# A nanobody against a DUF952 domain-containing protein

The nanobody covered a surface of helices, strands and loops on a DUF952 domain-containing protein from Bacillota. This surface included a histidine-lined, aromatic patch flanked by asparagines, exposed hydrophobic side chains and charged residues. All structures and binding effects described here were computed, not measured.

Target sequence: MLILHCIKEKLYEEMREDRYFGKVLLKNNPFIHCSSIEYFWRVSPHFDNEKEKLVLLVIDTDNLDVPVKWEDLEGCGREYPHIYGLVKMEAIKNVLPYLKKEDGTWIKNEELKHIADK

Starting nanobody: QVQLVETGGGLVQPGGSLKLSCAASGSDISKYIMGWYRQAPGKQRELVATMFRNGVIKSEDSVKGRFTISRDNAKNTVYLQMNSLKPEDTAVYYCNAAALWFSDNYYWGQGTQVTVSS

Structure prediction before any mutation:
């Protein structure tokens, strides 16, 4: 199953290690917070005003060696996937540019359009 | 910007109790994942307890049943009630506020020393 993690491109490169991604993220949180592809349009407004270059990590949960828990820790009525450990680099299937309109709102990548928003 | 100030540390005998406070300013703590971390001399900083925005608590196994994280949103303050203290709990304790969707949007206090000694 494919899930998304949005991060500044600079931070992605700084947090990479030979085999794993996310060590610094887990020092500040018990998990790496992700979205389903169907729900990411609900998440994207958090990034509208971000001026630094963002990327979307496309993560295949079948290639993770750590638990993924679907939890509603925001109390919003929707569950989001949380990765409880480091992301094996082989699980990152693609690194997509975060595309924005002039007003800063997200443009869904062509690679993701086969999965409908919910 | 969030500023975090920890208080309540000190010297205590084994079996004693302390209550740590983390006063936040600059934003409401209800917007953040609030956490307590600790760092003993020569060791890496480790998670102690986390409170998510929906009120769910996750704690390290070694402190379960002894330490309780709580918050008072009206006072913009997070607490750590520490009971049955042991010498191995000796550390600098840090408060943390982390934004859910931003990988680099997190804030740390200066820390407060807890020393458990006969």
């Amino acid at each position: 199953m494919l899930i998304l993690h949005c991060i500044k491109e600079k931070l992605y490169e700084e947090m990479r290690e030979d085999r794993y991604f996310g060590k610094v993220l887990l020092k500040n949180n018990p998990f790496i917070h992700c979205s389903s592809i169907e729900y990411f349009w609900r998440v994207s407004p958090h990034f509208d005003n971000e001026k630094e270059k963002l990327v979307l990590l496309v993560i295949d949960t079948d290639n993770l060696d750590v638990p993924v828990k679907w939890e509603d820790l925001e109390g919003c009525g929707r569950e989001y996937p949380h990765i409880y450990g480091l992301v094996k680099m082989e699980a990152i299937k693609n690194v997509l540019p975060y595309l924005k309109k002039e007003d800063g709102t997200w443009i869904k990548n062509e690679e993701l359009k086969h999965i409908a928003d919910k | 910007q969030v500023q975090l100030v920890e208080t309540g540390g000190g010297l205590v005998q084994p079996g004693g109790s302390l209550k740590l406070s983390c006063a936040a300013s600059g934003s409401d703590i209800s917007k953040y994942i609030m956490g307590w971390y600790r760092q003993a001399p020569g060791k890496q900083r480790e998670l102690v307890a986390t409170m998510f925005r929906n009120g769910v608590i996750k704690s390290e196994d070694s402190v379960k049943g002894r330490f309780t994280i709580s918050r008072d949103n009206a006072k913009n303050t997070v607490y750590l009630q520490m009971n049955s203290l042991k010498p191995e709990d000796t550390a600098v304790y840090y408060c943390n506020a982390a934004a859910l969707w931003f990988s680099d949007n997190y804030y740390w206090g200066q820390g407060t020393q807890v020393t458990v000694s006969s």

Numbering runs sequentially along each chain, with no antibody scheme applied. Mutations are always in the binder, and each variant was built on and compared with the running best, initially the starting nanobody.

## K58T and N96D

Binding was modelled for K58T with N96D, which hurt it severely. In CDR2, Lys58 had formed a salt bridge with target Glu71 and a hydrogen bond to target Tyr84, while Asn96 in CDR3 only grazed target Asn28. The variant could not be placed reliably. Threonine's short, neutral side chain may have been responsible, but the mutations were not separated.

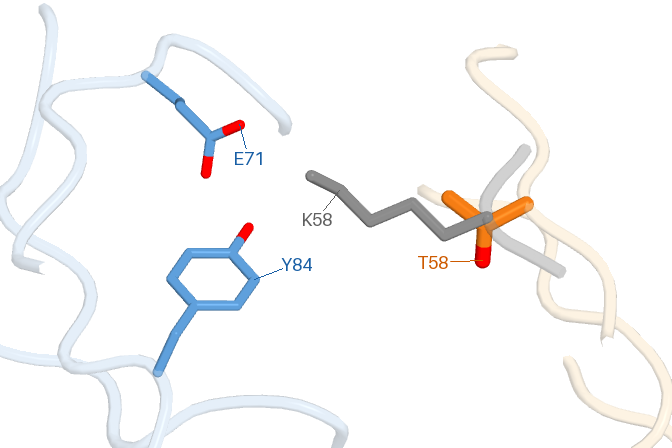
K58T beside target Glu71 and Tyr84, with the old side chain gray, the new one orange and target residues blue. Throughout, dashed lines are the polar contacts of just the one model drawn; the text follows the consensus of the predictions, so the two can differ.

## N54D and Y106W

Variant N54D/Y106W behaved in the model as a badly compromised binder. Asn54 in CDR2 had hydrogen-bonded to the backbone of target Asp72 and Leu73, and Tyr106 in CDR3 had rested on target Asn28. No dependable pose emerged. Aspartate cannot donate a side-chain hydrogen bond and may be repelled by this acidic loop.

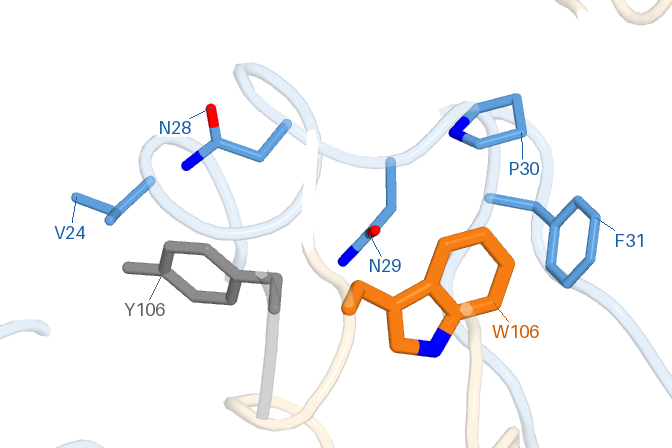
Y106W with target Val24, Asn28, Asn29, Pro30 and Phe31.

## N96Q and S103V

The computed verdict on N96Q with S103V was essentially unchanged binding. The longer Gln96 reached the backbone of target Asn28, and CDR3 position 103 traded target Ile7 for Leu11 and Leu25. Framework Tyr37 lost target Lys27, and binder Asp104 lost target Leu11, perhaps offsetting the gains. Neither mutation was kept.

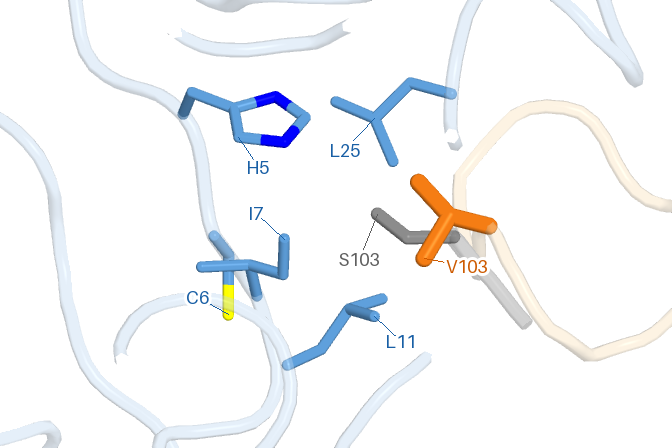
S103V among target His5, Cys6, Ile7, Leu11 and Leu25.

## F52Y and D104P

Binding was evaluated for F52Y with D104P, which was predicted to hurt it. In CDR2, Phe52 had packed against target Pro30, Phe31 and Leu73; tyrosine gained a hydrogen bond to target Asn29 but left Pro30. In CDR3, proline gave up Asp104's salt bridge with target Lys8 and its packing on target Leu11. Either loss could have mattered.

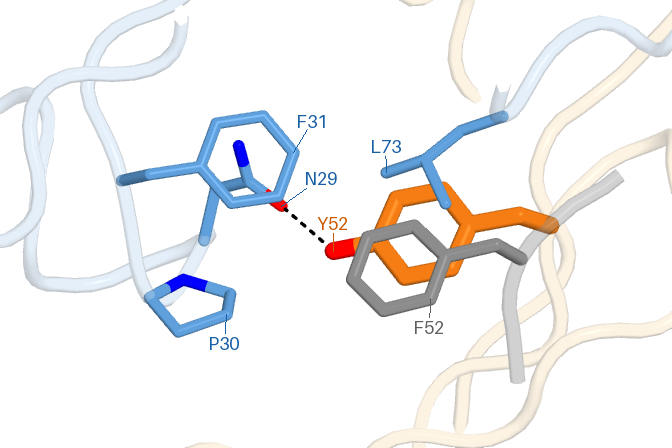
F52Y with target Asn29, Pro30, Phe31 and Leu73.

## K58I and W101V

Variant K58I/W101V was modelled as a far poorer binder, with no trustworthy pose. Trp101 in CDR3 had nestled among target His33, Cys34, Ser35, Val43, His46 and Tyr80 and hydrogen-bonded to target Glu74. Valine was probably too small for that pocket, and isoleucine could not replace the charge of Lys58.

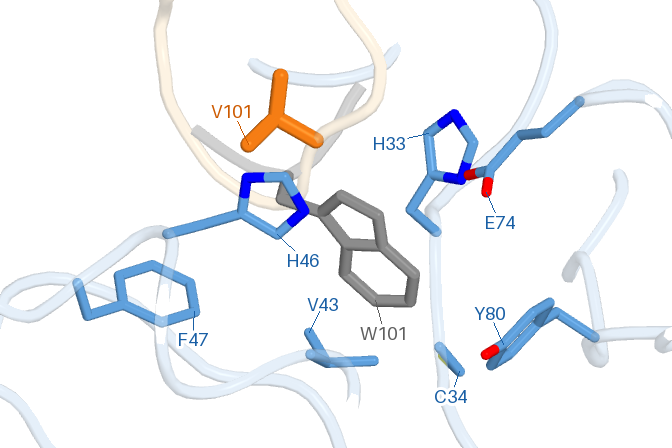
W101V with target His33, Cys34, Val43, His46, Phe47, Glu74 and Tyr80.

## D104T and Y106W

The predicted verdict on D104T with Y106W was reduced binding. Thr104 lost the salt bridge and merely brushed target Lys8 and Leu11. Trp106 kept target Asn28 and added Leu25, while binder Tyr37 lost backbone hydrogen bonds to target Lys27 and Asn29. As with D104P, the decline was consistent with Lys8 favoring an acidic partner.

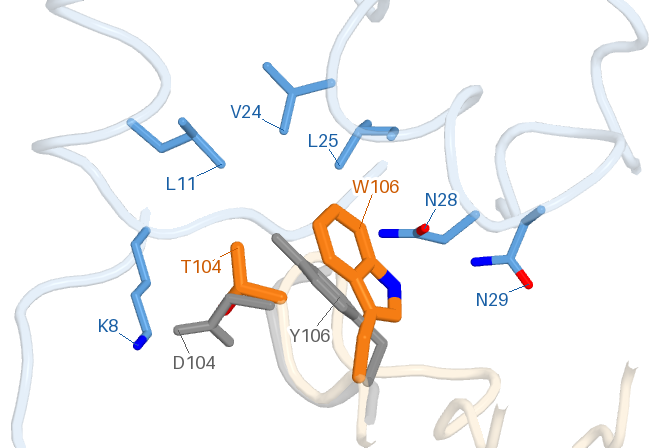
D104T and Y106W with target Lys8, Leu11, Leu25 and Asn28.

## I33P and F52S

Binding was computed for I33P with F52S, which hurt it greatly and left the pose uncertain. Ile33 in CDR1 had only skimmed target Asn29. Serine removed the ring that covered target Pro30, Phe31 and Leu73, though proline might also have distorted the binder's backbone.

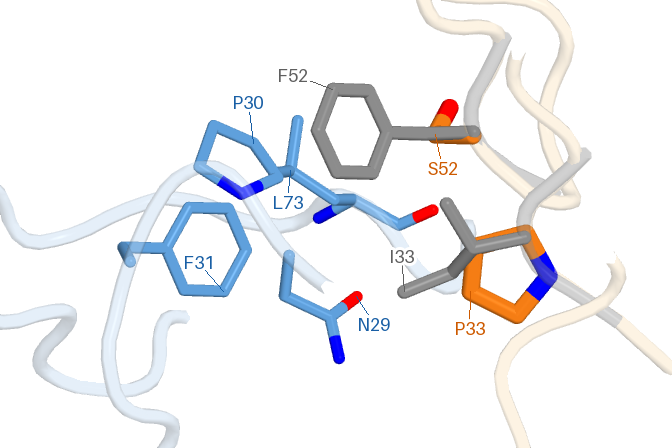
I33P and F52S overlaid on the earlier pose, near target Asn29, Pro30, Phe31 and Leu73.

## T50I and W101M

Variant T50I/W101M behaved as a much weaker predicted binder and found no convincing placement. Thr50 in CDR2 had made only slight contact with target Pro30. Methionine is hydrophobic but lacks tryptophan's flat ring and hydrogen-bond donor, so, like valine, it probably fitted the pocket poorly.

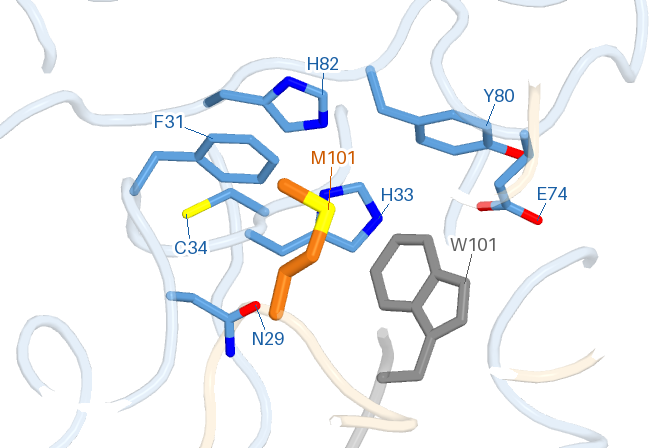
W101M overlaid on the earlier pose, near target His33, Cys34, Glu74 and Tyr80.

## I33T and F52R

The modelled verdict on I33T with F52R was sharply reduced binding, again without a reliable pose. Threonine changed a marginal contact, whereas arginine brought charge to the hydrophobic patch that Phe52 had covered, making it the likelier cause.

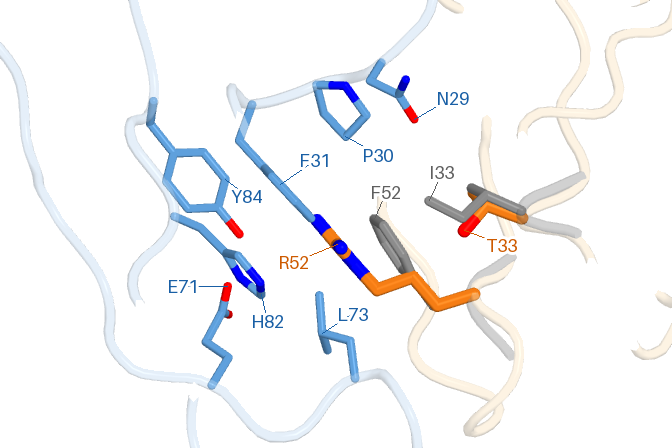
I33T and F52R overlaid on the earlier pose, near target Pro30, Phe31, Glu71 and Leu73.

## F52K and S103G

Binding was modelled for F52K with S103G, which hurt it badly. The complex was too uncertain to read new contacts. Lysine offered no ring to target Pro30, Phe31 and Leu73, while glycine removed the side chain beside target Ile7 and may have loosened CDR3.

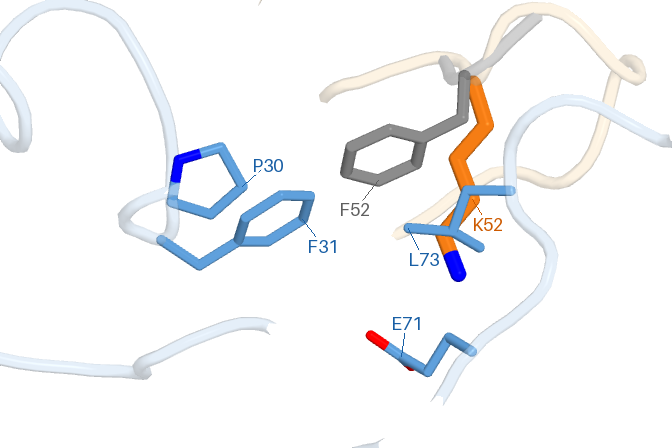
F52K overlaid on the earlier pose, near target Pro30, Phe31, Glu71 and Leu73.

## L100E and S103Q

Variant L100E/S103Q was predicted to be about equivalent to the running best. Gln103 reached the backbone of target Phe31 and His33 with new hydrogen bonds. In CDR3, Glu100 packed on target His33 and Glu74 as leucine had, but put like charges together, and binder Arg53 lost its salt bridge with Glu74. These effects may have cancelled, and neither mutation was retained.

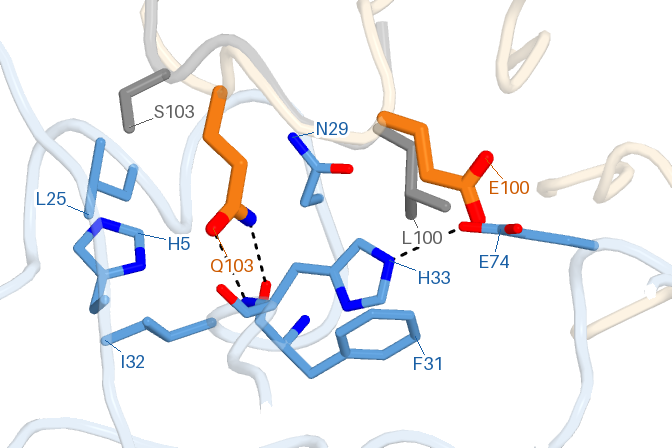
L100E and S103Q with target Asn29, Phe31, Ile32, His33 and Glu74.

## I57T and Y106V

The computed verdict on I57T with Y106V was improved binding. Position 57 in CDR2 had no stable target contact before or after. The smaller Val106 still touched target Asn28, which gained a backbone hydrogen bond from binder Asn96 and packing from framework Trp108, although binder Tyr37 lost contacts. Less bulk may have let these neighbors settle closer. This variant became the running best.

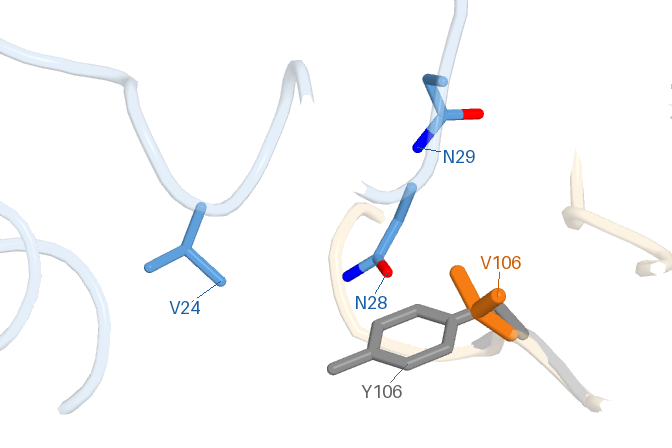
Y106V beside target Val24, Asn28 and Asn29.

## F52R and S103G

Binding was evaluated for F52R with S103G, which was predicted to hurt it severely. Phe52 had still covered its hydrophobic patch, and Ser103 had been resting on target Leu25. No credible pose remained. Arginine had now fared badly alongside different mutations, strengthening the inference that position 52 disfavored it.

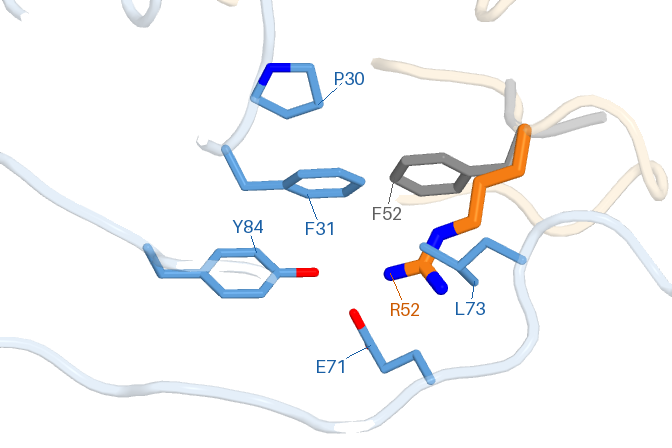
F52R overlaid on the earlier pose, near target Pro30, Phe31, Glu71, Leu73 and Tyr84.

## F52W and L100S

Variant F52W/L100S behaved in the model as a heavily compromised binder with no settled pose. Tryptophan preserved aromatic character but may have been too large between target Pro30, Phe31 and Leu73. Serine also removed the leucine side chain that had packed on target His33 and Glu74.

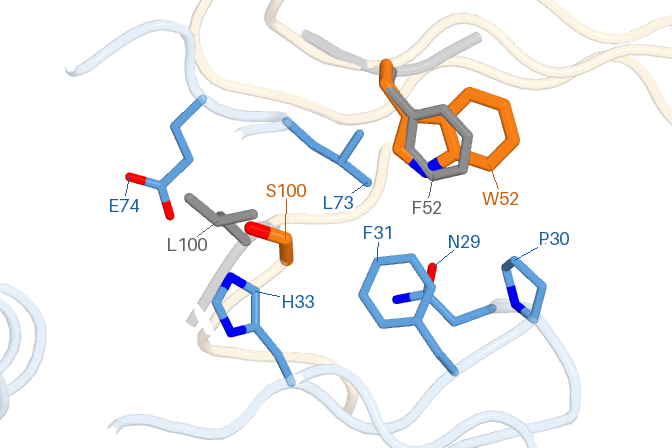
F52W and L100S with target Pro30, Phe31, His33, Leu73 and Glu74.

## A99D and F102L

The predicted verdict on A99D with F102L was improved binding. In CDR3, Ala99 had made no lasting contact, and aspartate only brushed target Asn29. Phe102 had lain against target His46, Phe47 and Glu50, whereas leucine kept just Phe47. The contacts did not explain the gain. Both mutations were carried forward.

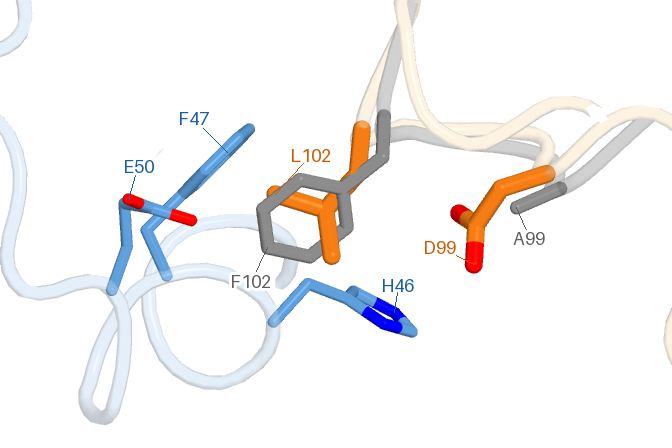
A99D and F102L with target His46, Phe47 and Glu50.

## L100P and S103Q

Binding was computed for L100P with S103Q, which helped it. Pro100 replaced leucine's packing with a hydrogen bond from its backbone to target His33. Where Ser103 had made only glancing contacts, glutamine packed on target Asn29, Ile32 and His33 and hydrogen-bonded to the backbone of Phe31 and His33. Binder Lys58 also regained its links to target Glu71 and Tyr84.

Unlike the earlier L100E pairing, this one put no negative charge beside target Glu74, which may have let glutamine's bonds pay off, though the background also differed. It became the running best.

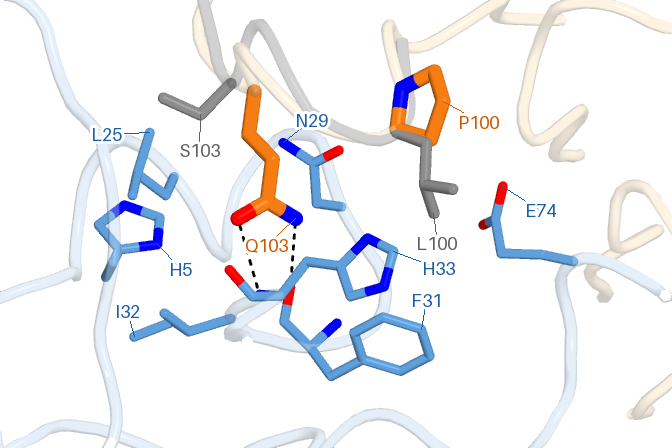
L100P and S103Q with target Asn29, Phe31, Ile32, His33 and Glu74.

## F52Y and N54Q

Variant F52Y/N54Q was modelled as a far weaker binder and was not kept. Tyr52 again let go of target Pro30. The longer Gln54 shifted to target Glu74 and Gly75, abandoning asparagine's backbone hydrogen bonds to Asp72 and Leu73. Binder Arg53 lost its backbone bond to Leu73 too, suggesting that CDR2 had slipped along this loop.

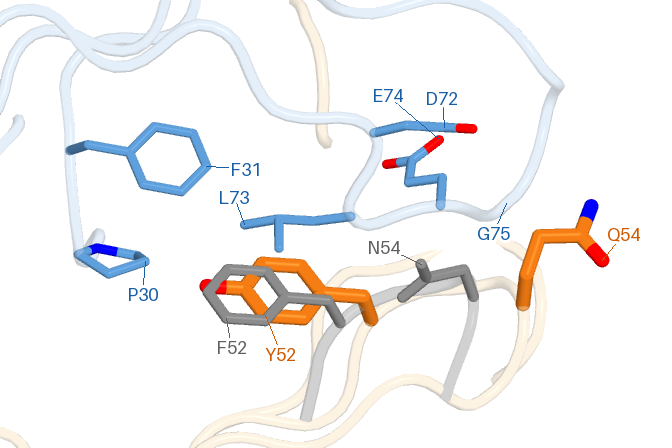
F52Y and N54Q with target Pro30, Phe31, Asp72, Leu73, Glu74 and Gly75.

## The final design

The overall best carried I57T, A99D, L100P, F102L, S103Q and Y106V. It was predicted to bind far better than the starting nanobody, with a confidently modelled interface.

Final nanobody: QVQLVETGGGLVQPGGSLKLSCAASGSDISKYIMGWYRQAPGKQRELVATMFRNGVTKSEDSVKGRFTISRDNAKNTVYLQMNSLKPEDTAVYYCNAADPWLQDNVYWGQGTQVTVSS

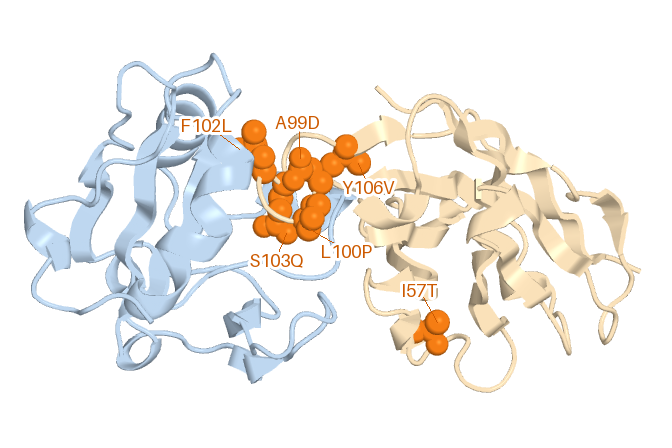
The final complex, with the target pale blue, the binder pale orange and side chains that differ from the start as orange spheres.

## What this target wants

Because mutations came in pairs, individual preferences remain inferences. In CDR3, the predictions favor tryptophan at 101 for the pocket around target His33, His46 and Tyr80, and an acid at 104 for target Lys8. They also favor proline at 100 together with glutamine at 103, whose amide reached the target's backbone. Leucine at 102, against target Phe47, and compact valine at 106, against target Asn28, accompanied predicted gains.

In CDR2, the predictions favor phenylalanine at 52 on target Pro30, Phe31 and Leu73, and asparagine at 54 against the backbone of target Asp72 and Leu73. Arg53 and Lys58 supplied positive partners for target Glu74 and Glu71, while framework Tyr37 helped hold target Asn28 and Asn29.

The predictions argue against shrinking Trp101, removing the charge at 58 or 104, altering Asn54, or replacing Phe52, even with another aromatic residue.